User: The target is a bacterial KaiB domain-containing protein.

Target sequence: MNEPSSTTGFEAALRDRAQQAYVLRLYVVGLTPASQRAIMRLREICEQHLAGRYQLEVIDIHLQPELAAEADIIATPTLLRLLPEPVVRIVGDLADNHRVLVGLDLRPDE

Starting minibinder: SYVLGMKVLTEEEVKEIFERKKQFILNSNYSEKIKRIMIRELEKMLERQLKAYEKGRKVAVTLDEYGNFAPIALPP

Co-folded model of the target and the binder:
């Protein structure tokens, strides 16, 4: 007698990973062309990998400089992953898709 | 109007979208711990956007059918 429970367990594990929530915050300095590219690239990654399960805020510290001190931001761009735990900071060149995907614990070719 | 593929909204529209997102989180299958964290961060997000409106700035938001969004305050 073949049990489907192992297949069902595998499918349930896949669904649980797909339900993991992401809370993200991106700090930039002004809406320069470089900042706009970083925002658009991050949104593309989120829509491709995290559709339906992410929450992203973009903070321009030119407009709200007190927020950089509050979050101890010392360089921009900085991507802060608040969820899933643990908190991760990805500093610097966010045009490098691989760095972003690794920092978000996402797989680039899947 | 649109910025970065995001719709520029009035303060009232932003409040409505944040409330819809809050309801999406509350009705989700996330754990209660995760819901509390997400709602706390959502409320901080709203406070920051409302302060932008106090300073005469605009806010652009994307919200899709999954409740995702990326708000950003715009320069005046």
């Amino acid at each position: 007698m073949n049990e489907p429970s192992s297949t069902t367990g595998f499918e349930a594990a896949l669904r649980d990973r797909a339900q993991q929530a992401y809370v993200l915050r991106l700090y930039v300095v002004g809406l320069t062309p470089a900042s706009q590219r970083a925002i658009m690239r991050l949104r593309e990654i989120c829509e491709q990998h995290l559709a339906g399960r992410y929450q992203l805020e973009v903070i321009d510290i030119h407009l709200q400089p007190e927020l950089a001190a509050e979050a101890d931001i010392i360089a921009t761009p900085t991507l802060l992953r608040l969820l899933p735990e643990p908190v991760v900071r990805i500093v610097g060149d966010l045009a490098d898709n691989h760095r972003v995907l690794v920092g978000l614990d996402l797989r680039p070719d899947e | 109007s649109y910025v970065l593929g995001m719709k520029v909204l009035t303060e009232e529209e932003v409040k409505e979208i944040f409330e819809r997102k809050k309801q999406f989180i509350l009705n989700s299958n996330y754990s209660e711990k995760i819901k509390r964290i997400m709602i706390r961060e959502l409320e901080k997000m709203l406070e920051r956007q409302l302060k932008a409106y106090e300073k005469g700035r605009k806010v652009a938001v994307t919200l899709d059918e999954y409740g995702n969004f990326a708000p950003i305050a715009l320069p005046p």

Expert: All the structures and binding outcomes here come from computation, not measurement.

User: The first trial mutates the binder's arginine 57 to tyrosine, threonine 62 to glutamate and phenylalanine 69 to leucine. These respectively touch target Leu63, touch Arg43 and pair backbones with Leu56. Is binding impaired?

Expert: Not at all; predicted binding is enhanced, and this becomes the parent. Tyr57 keeps its packing and adds a hydrogen bond to the target's Leu63 backbone, Glu62 only grazes Arg43, and Leu69 preserves the pairing. The added bond may help, though no mutation is isolated.

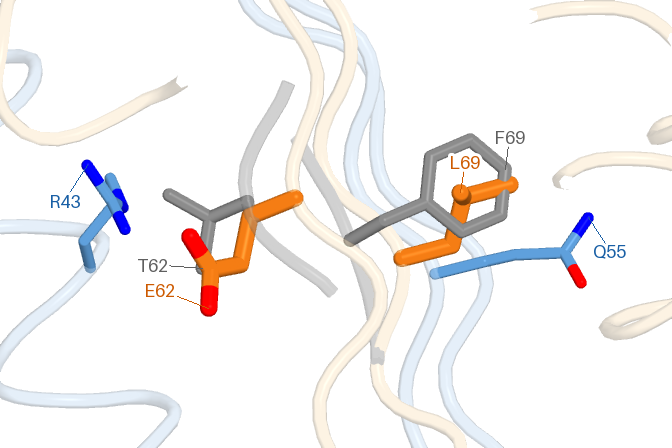
Phenylalanine 69 to leucine and threonine 62 to glutamate near target Arg43 and Gln55, with old side chains gray, new ones orange and target residues blue. The close-ups each come from a single predicted structure, whose polar contacts are dashed; the text goes by what most predictions agree on, which may be fewer bonds.

User: Helical Met45 rests on target Gln55 and Glu57. Tell me what methionine 45 to glutamine does to affinity.

Expert: It leaves predicted affinity about unchanged, so the parent stays. Gln45 touches only target Glu57, suggesting that its contact with Gln55 is dispensable.

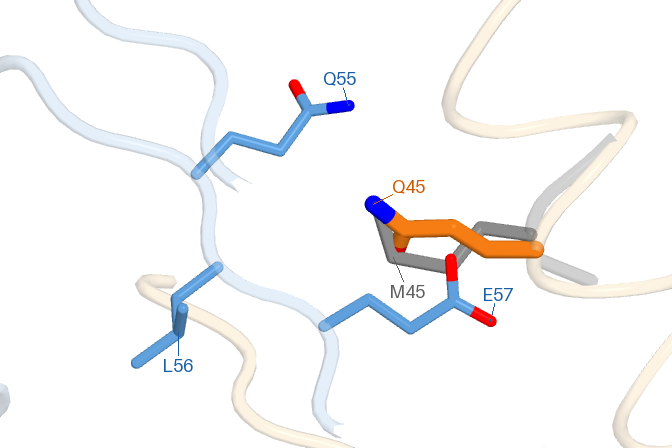
Methionine 45 to glutamine, with target Gln55, Leu56 and Glu57.

User: Next come leucine 4 to valine, glutamate 41 to isoleucine and asparagine 68 to glutamine. Leu4 contacts target Gln36, Ile39, Met40 and Arg43; Glu41 salt-bridges Arg25; Asn68 hydrogen-bonds the Gly52 and Arg53 backbone. Is this a gain-of-binding variant?

Expert: No, it loses much of its predicted binding. Val4 reaches only target Met40, Ile41 cannot form the salt bridge, and Gln68 drops the hydrogen bonds. Any of these could be responsible.

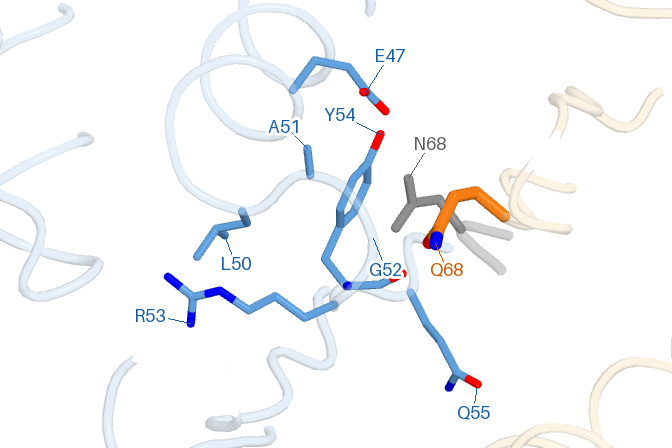
Asparagine 68 to glutamine, with target Gly52, Arg53 and Tyr54.

User: Met6 grazes target Arg43, Leu42 grazes Gln55, and Ala73 grazes Val58, Leu63 and Gln64. Do methionine 6 to tryptophan, leucine 42 to asparagine and alanine 73 to glutamate impair binding?

Expert: Yes, severely, in the prediction. Glu73 meets target Leu63 while the others stay marginal, and binder Lys21 and Gln49 lose hydrogen bonds. Crowding or weakened helix packing might shift the binder.

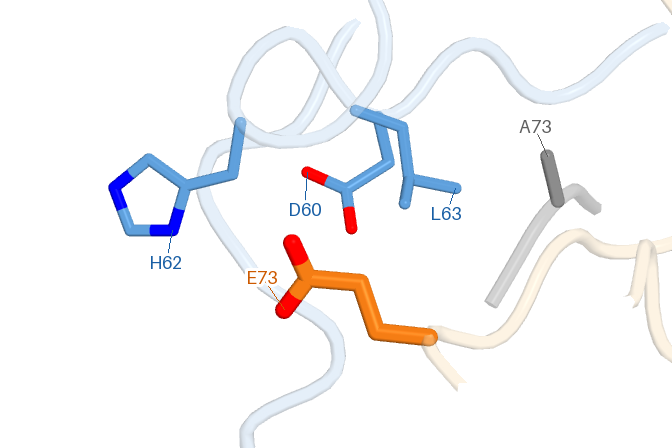
Alanine 73 to glutamate near target Asp60, His62 and Leu63, with the old binder overlaid on the new pose.

User: Leu4 lies against the target's helix, Met6 skims Arg43 and Tyr66 skims Gly52. What do leucine 4 to tyrosine, methionine 6 to glutamine and tyrosine 66 to phenylalanine do to affinity?

Expert: Predicted affinity holds, and the parent stays. Tyr4 keeps leucine's contacts and adds target Leu31, while Gln6 and Phe66 settle against Arg43 and Gly52. Position 4 apparently has room for a ring.

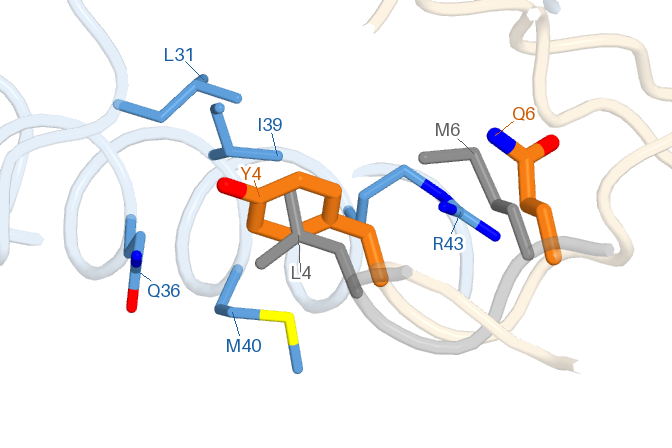
Leucine 4 to tyrosine and methionine 6 to glutamine, with target Leu31, Gln36, Ile39, Met40 and Arg43.

User: Helical Ile37 leans on target Leu83. Should isoleucine 37 to arginine be considered a gain-of-binding variant?

Expert: Yes, it gains predicted binding and becomes the parent. Arg37 still touches target Leu83 and now salt-bridges Glu85. Its long hydrocarbon stem probably stands in for isoleucine while its charged tip reaches the acid.

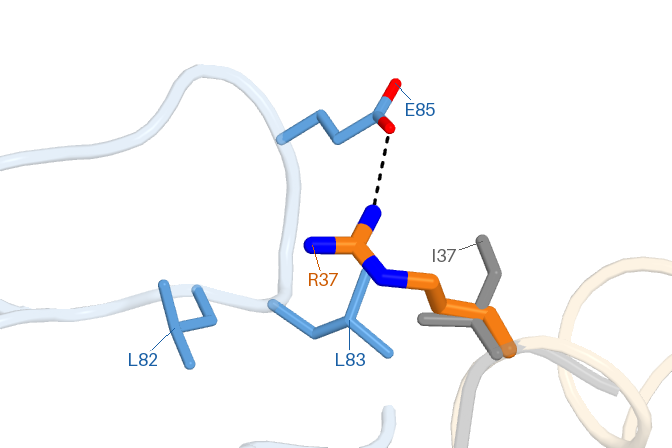
Isoleucine 37 to arginine, with target Leu82, Leu83 and Glu85.

User: Arg37 contacts target Leu83 and Glu85, Met38 touches Ala21, and Gln49 hydrogen-bonds Glu57. Is binding impaired by arginine 37 to lysine, methionine 38 to tryptophan and glutamine 49 to tyrosine?

Expert: Yes, predicted binding is badly impaired. Lys37 retains arginine's contacts and Trp38 spreads onto target Val23, Arg53 and Gln55, but Tyr49 loses the hydrogen bond and binder Leu4 leaves Ile39 and Met40. Added bulk may disturb the wider fit.

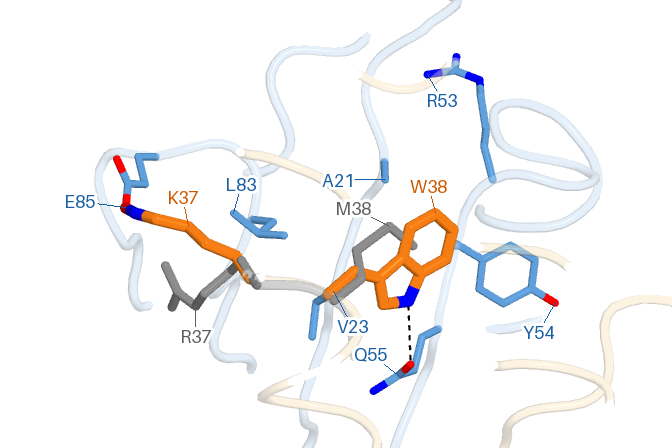
Methionine 38 to tryptophan and arginine 37 to lysine, with target Ala21, Val23, Gln55, Leu83 and Glu85.

User: Met45 covers target Gln55 and Glu57, Ile72 touches Val58, and Pro75 touches Leu63. Tell me what methionine 45 to arginine, isoleucine 72 to lysine and proline 75 to tryptophan do to affinity.

Expert: They lower predicted affinity sharply. No reliable pose emerges, so contacts cannot explain it, though lysine's charge beside target Val58 is one suspect.

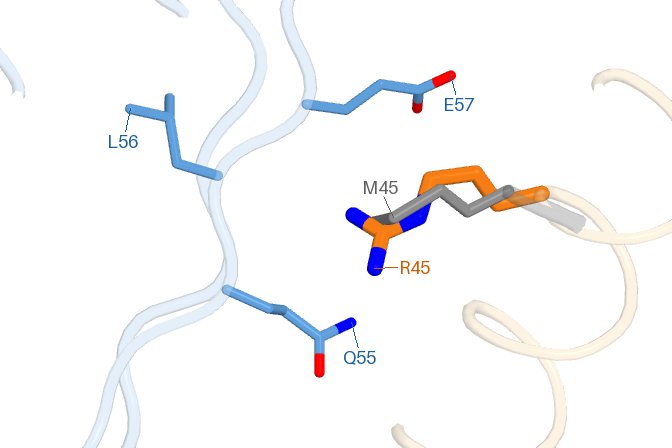
Methionine 45 to arginine, overlaid on the parent's pose, with target Gln55, Leu56 and Glu57.

User: Gly5 brushes target Arg43, Tyr66 brushes Gly52, and Ile72 sits on Val58. Do glycine 5 to proline, tyrosine 66 to lysine and isoleucine 72 to phenylalanine make a gain-of-binding variant?

Expert: No, the predicted loss is large. Phe72 adds target Leu31 and Lys66 touches Ala51, but Pro5 makes no stable contact and binder Leu4 loses its backbone bond to Arg43. Proline may distort that loop.

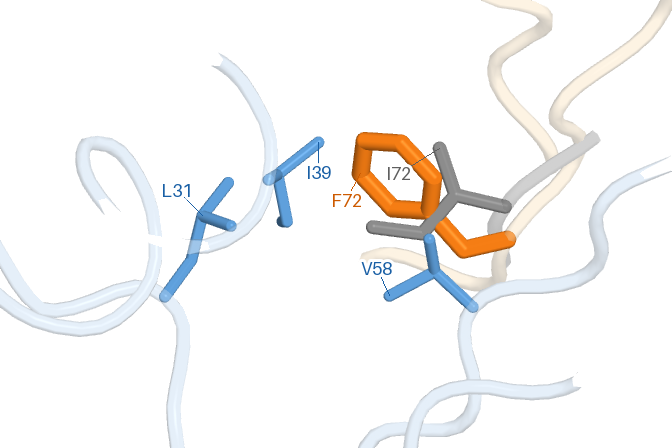
Isoleucine 72 to phenylalanine, with target Leu31, Ile39 and Val58.

User: Leu42 skims target Gln55, Met45 covers Gln55 and Glu57, and Tyr66 skims Gly52. Is binding impaired by leucine 42 to histidine, methionine 45 to lysine and tyrosine 66 to isoleucine?

Expert: Yes, heavily, as modelled. His42 and Ile66 remain peripheral, Lys45 touches only target Glu57, and binder Asn68 loses its hydrogen bonds. Glutamine 45 gave up Gln55 harmlessly, so that loss is an unlikely explanation.

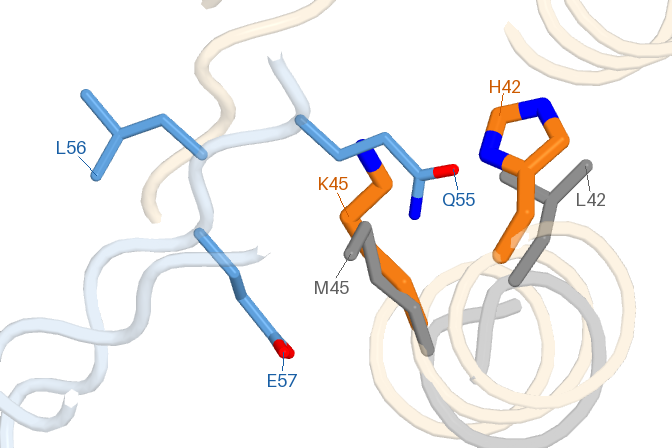
Methionine 45 to lysine and leucine 42 to histidine, with target Gln55, Leu56 and Glu57.

User: Leu4 lies on the target's helix, Arg48 salt-bridges target Glu57, and Gln49 hydrogen-bonds that same acid. What do leucine 4 to aspartate, arginine 48 to isoleucine and glutamine 49 to glutamate do to affinity?

Expert: Predicted affinity falls steeply, and the pose is uncertain. Plausibly, aspartate suits the greasy patch poorly, while target Glu57 loses a positive partner and gains a repelling neighbour.

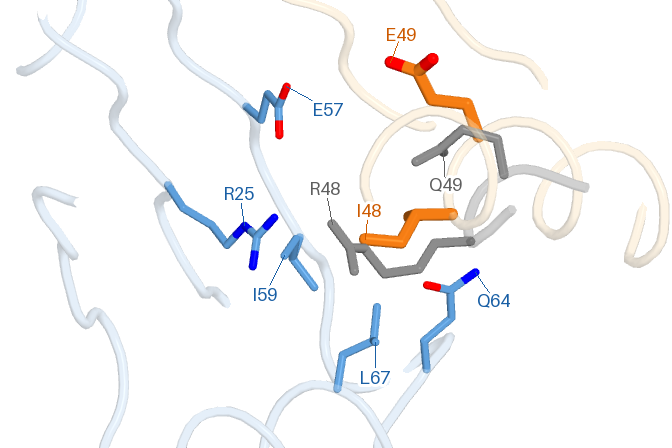
Arginine 48 to isoleucine and glutamine 49 to glutamate, with target Arg25, Glu57 and Leu67.

User: Ala73, on a strand, lightly touches target Val58, Leu63 and Gln64. Is alanine 73 to leucine a gain-of-binding variant?

Expert: No, it loses predicted binding by a wide margin. Leu73 presses on target Gln64, and distant binder Leu4 loses its bond to Arg43. Together with the glutamate variant, this suggests larger side chains here push the binder out of place.

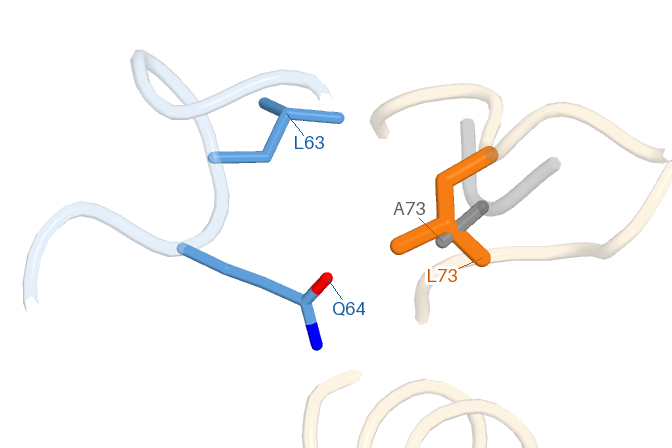
Alanine 73 to leucine, with target Leu63 and Gln64.

User: Met6 touches target Arg43, Lys21 hydrogen-bonds the Tyr54 backbone, and Leu69 pairs with Leu56. Do methionine 6 to valine, lysine 21 to leucine and leucine 69 to methionine impair binding?

Expert: Yes, greatly, by prediction. All the new residues merely graze the target. Leucine's side chain cannot donate lysine's hydrogen bond, and the strand pairing at 69 disappears; either could matter.

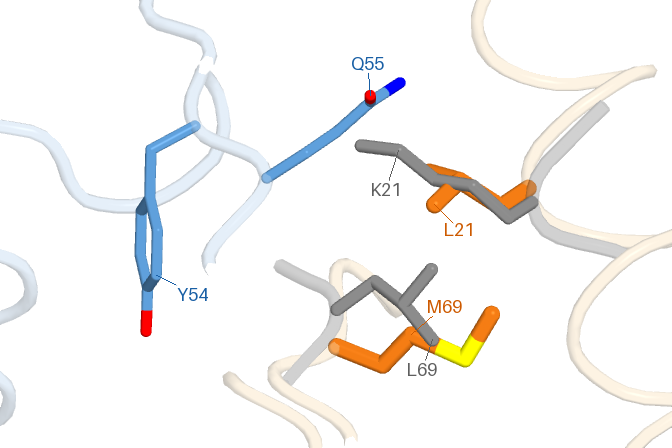
Leucine 69 to methionine and lysine 21 to leucine, with target Tyr54 and Gln55.

User: Asn29 has no lasting contact, Glu62 salt-bridges target Arg43 in this parent, and Tyr66 brushes Gly52. Tell me what asparagine 29 to arginine, glutamate 62 to arginine and tyrosine 66 to asparagine do to affinity.

Expert: They leave it roughly unchanged in the prediction, so the parent stays. Arg62 approaches target Arg43 but bridges to Glu47, Arg29 nears Arg15, and Asn66 remains marginal. With opposite charges nearby, position 62 seems able to trade partners.

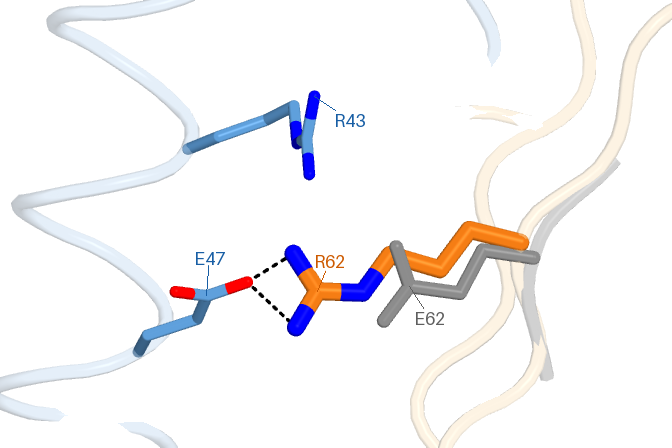
Glutamate 62 to arginine, with target Arg43 and Glu47.

User: Arg48 salt-bridges target Glu57 and touches Leu67, close to the like-charged Arg25. Should arginine 48 to tyrosine be considered a gain-of-binding variant?

Expert: No, it loses a great deal of predicted binding. Tyr48 finds target Ile59, Gln64 and Glu70, but the pose shifts and binder Leu4 leaves its patch. The salt bridge probably helps position the whole binder.

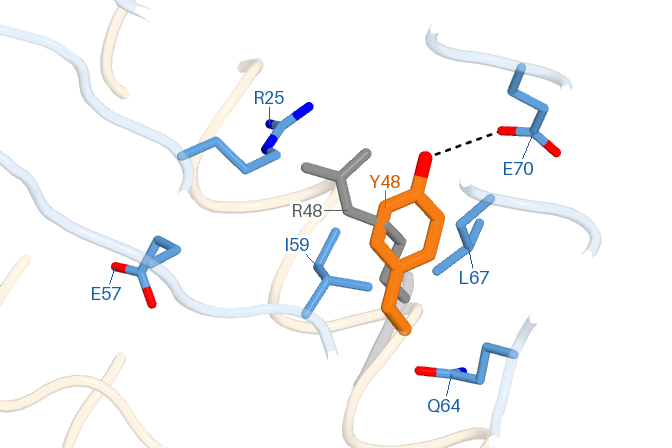
Arginine 48 to tyrosine, with target Glu57, Ile59, Gln64, Leu67 and Glu70.

User: Tyr57 and Pro75 contact target Leu63, while Asn68 hydrogen-bonds Gly52 and Arg53. Is binding impaired by tyrosine 57 to glycine, asparagine 68 to histidine and proline 75 to glutamate?

Expert: Yes, predicted binding is impaired. Gly57 loses contact, His68 keeps the bond to target Gly52 but not Arg53, and Glu75 hydrogen-bonds His62 near the like-charged Asp60. Uncovering Leu63 may contribute.

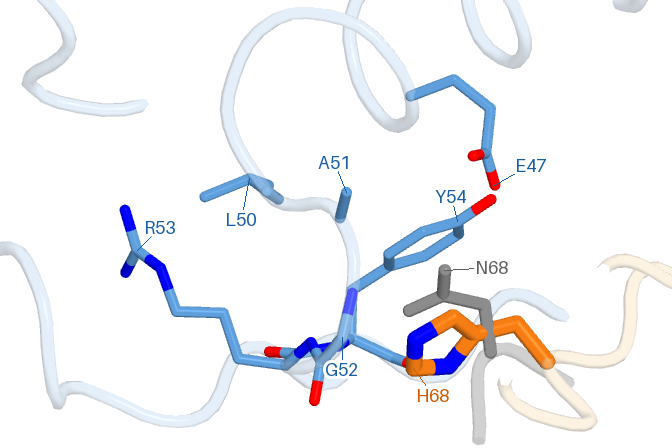
Asparagine 68 to histidine, with target Gly52, Arg53 and Tyr54.

User: Leu4 and Met6 lie along the target's helix, and Leu74 grazes target Leu31 and Leu63. What do leucine 4 to lysine, methionine 6 to lysine and leucine 74 to phenylalanine do to affinity?

Expert: They lower predicted affinity substantially. Neither lysine holds a contact, and Phe74 stays marginal. Positive charges likely sit poorly by target Ile39, Met40 and Arg43.

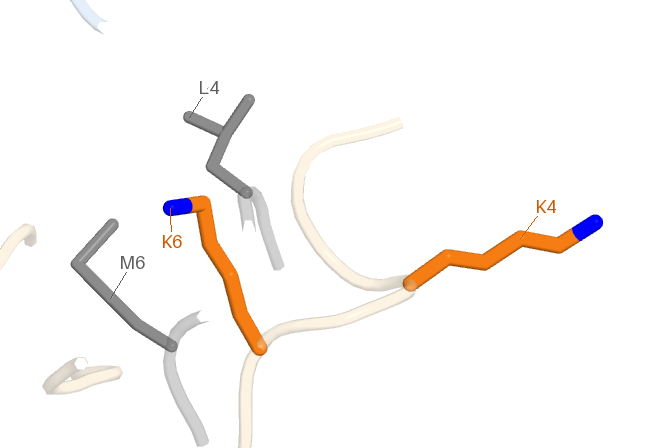
Leucine 4 to lysine and methionine 6 to lysine, with the old binder overlaid on the new pose and no target residue near enough to draw.

User: Tyr57, in a loop, covers target Leu63 and hydrogen-bonds its backbone. Is tyrosine 57 to valine a gain-of-binding variant?

Expert: No, predicted binding drops sharply. Val57 still touches target Leu63 but loses the bond, and binder Asn68 loses its own. Tyrosine's reach and hydroxyl probably matter, although the contacts don't explain why the glycine-containing variant suffers less.

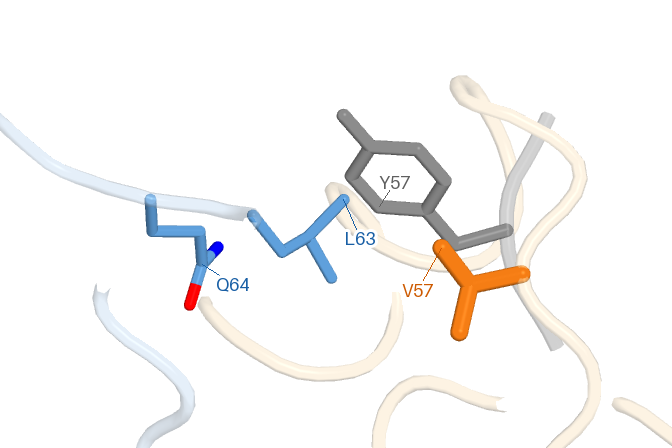
Tyrosine 57 to valine, with target Leu63 and Gln64.

User: Asn68 hydrogen-bonds target Gly52 and Arg53, Pro71 pairs with Val58, and Ile72 touches Val58. Do asparagine 68 to serine, proline 71 to valine and isoleucine 72 to methionine impair binding?

Expert: Not at all; predicted binding is enhanced, and these mutations are kept. Ser68 retains the bond to target Gly52, Val71 pairs with both Leu56 and Val58, and Met72 adds Leu31 and Ile39. Binder Leu69 also gains pairing with Tyr54. Valine supplies the backbone NH that proline lacks, plausibly strengthening the shared sheet, but the credit cannot be divided.

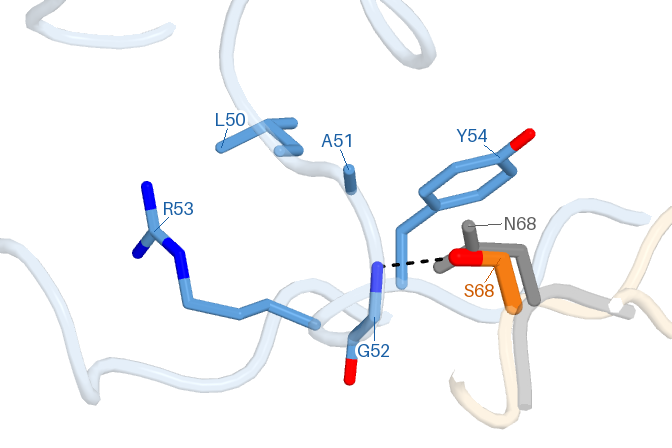
Asparagine 68 to serine, with target Gly52, Arg53 and Tyr54.

User: Which design is best overall?

Expert: This last one, predicted to bind far better than the start. It carries Arg37, Tyr57, Glu62, Ser68, Leu69, Val71 and Met72.

Final sequence: SYVLGMKVLTEEEVKEIFERKKQFILNSNYSEKIKRRMIRELEKMLERQLKAYEKGYKVAVELDEYGSLAVMALPP

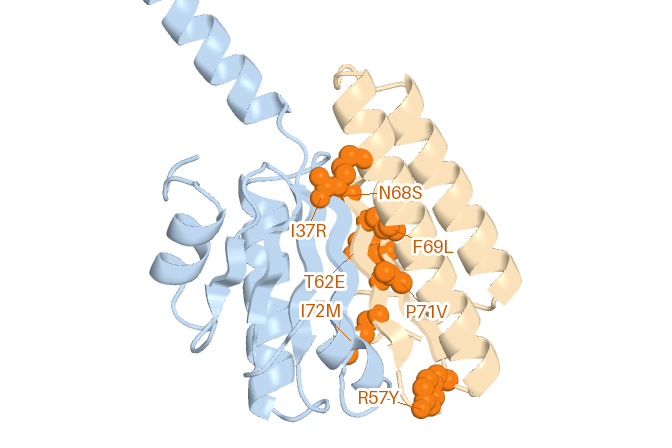
The final complex, with the target pale blue, the binder pale orange and side chains that differ from the start as orange spheres.

User: What does this target want from a binder?

Expert: The predictions favor a strand that pairs through binder positions 69 and 71 with target Tyr54, Leu56 and Val58. Around it, they favor a compact hydrogen-bonding residue at 68, a flexible hydrophobic one at 72 and a small one at 73. Leucine or tyrosine at 4 suits the patch around target Ile39 and Met40.

Polar anchors also appear to carry the interface: binder Arg37 with target Glu85, Arg48 with Glu57, and Tyr57 with the Leu63 backbone each have support from a single mutation. Binder Lys21, Glu41 and Gln49 look worth keeping, on weaker evidence from combined mutations. Position 62 seems to accept either charge, and 45 accepts glutamine.

The predictions argue against bulk at 73, tyrosine at 48 and valine at 57, and more tentatively against charges at 4 or 72 and proline at 5. New local contacts often fail to improve predicted binding when existing anchors slip elsewhere.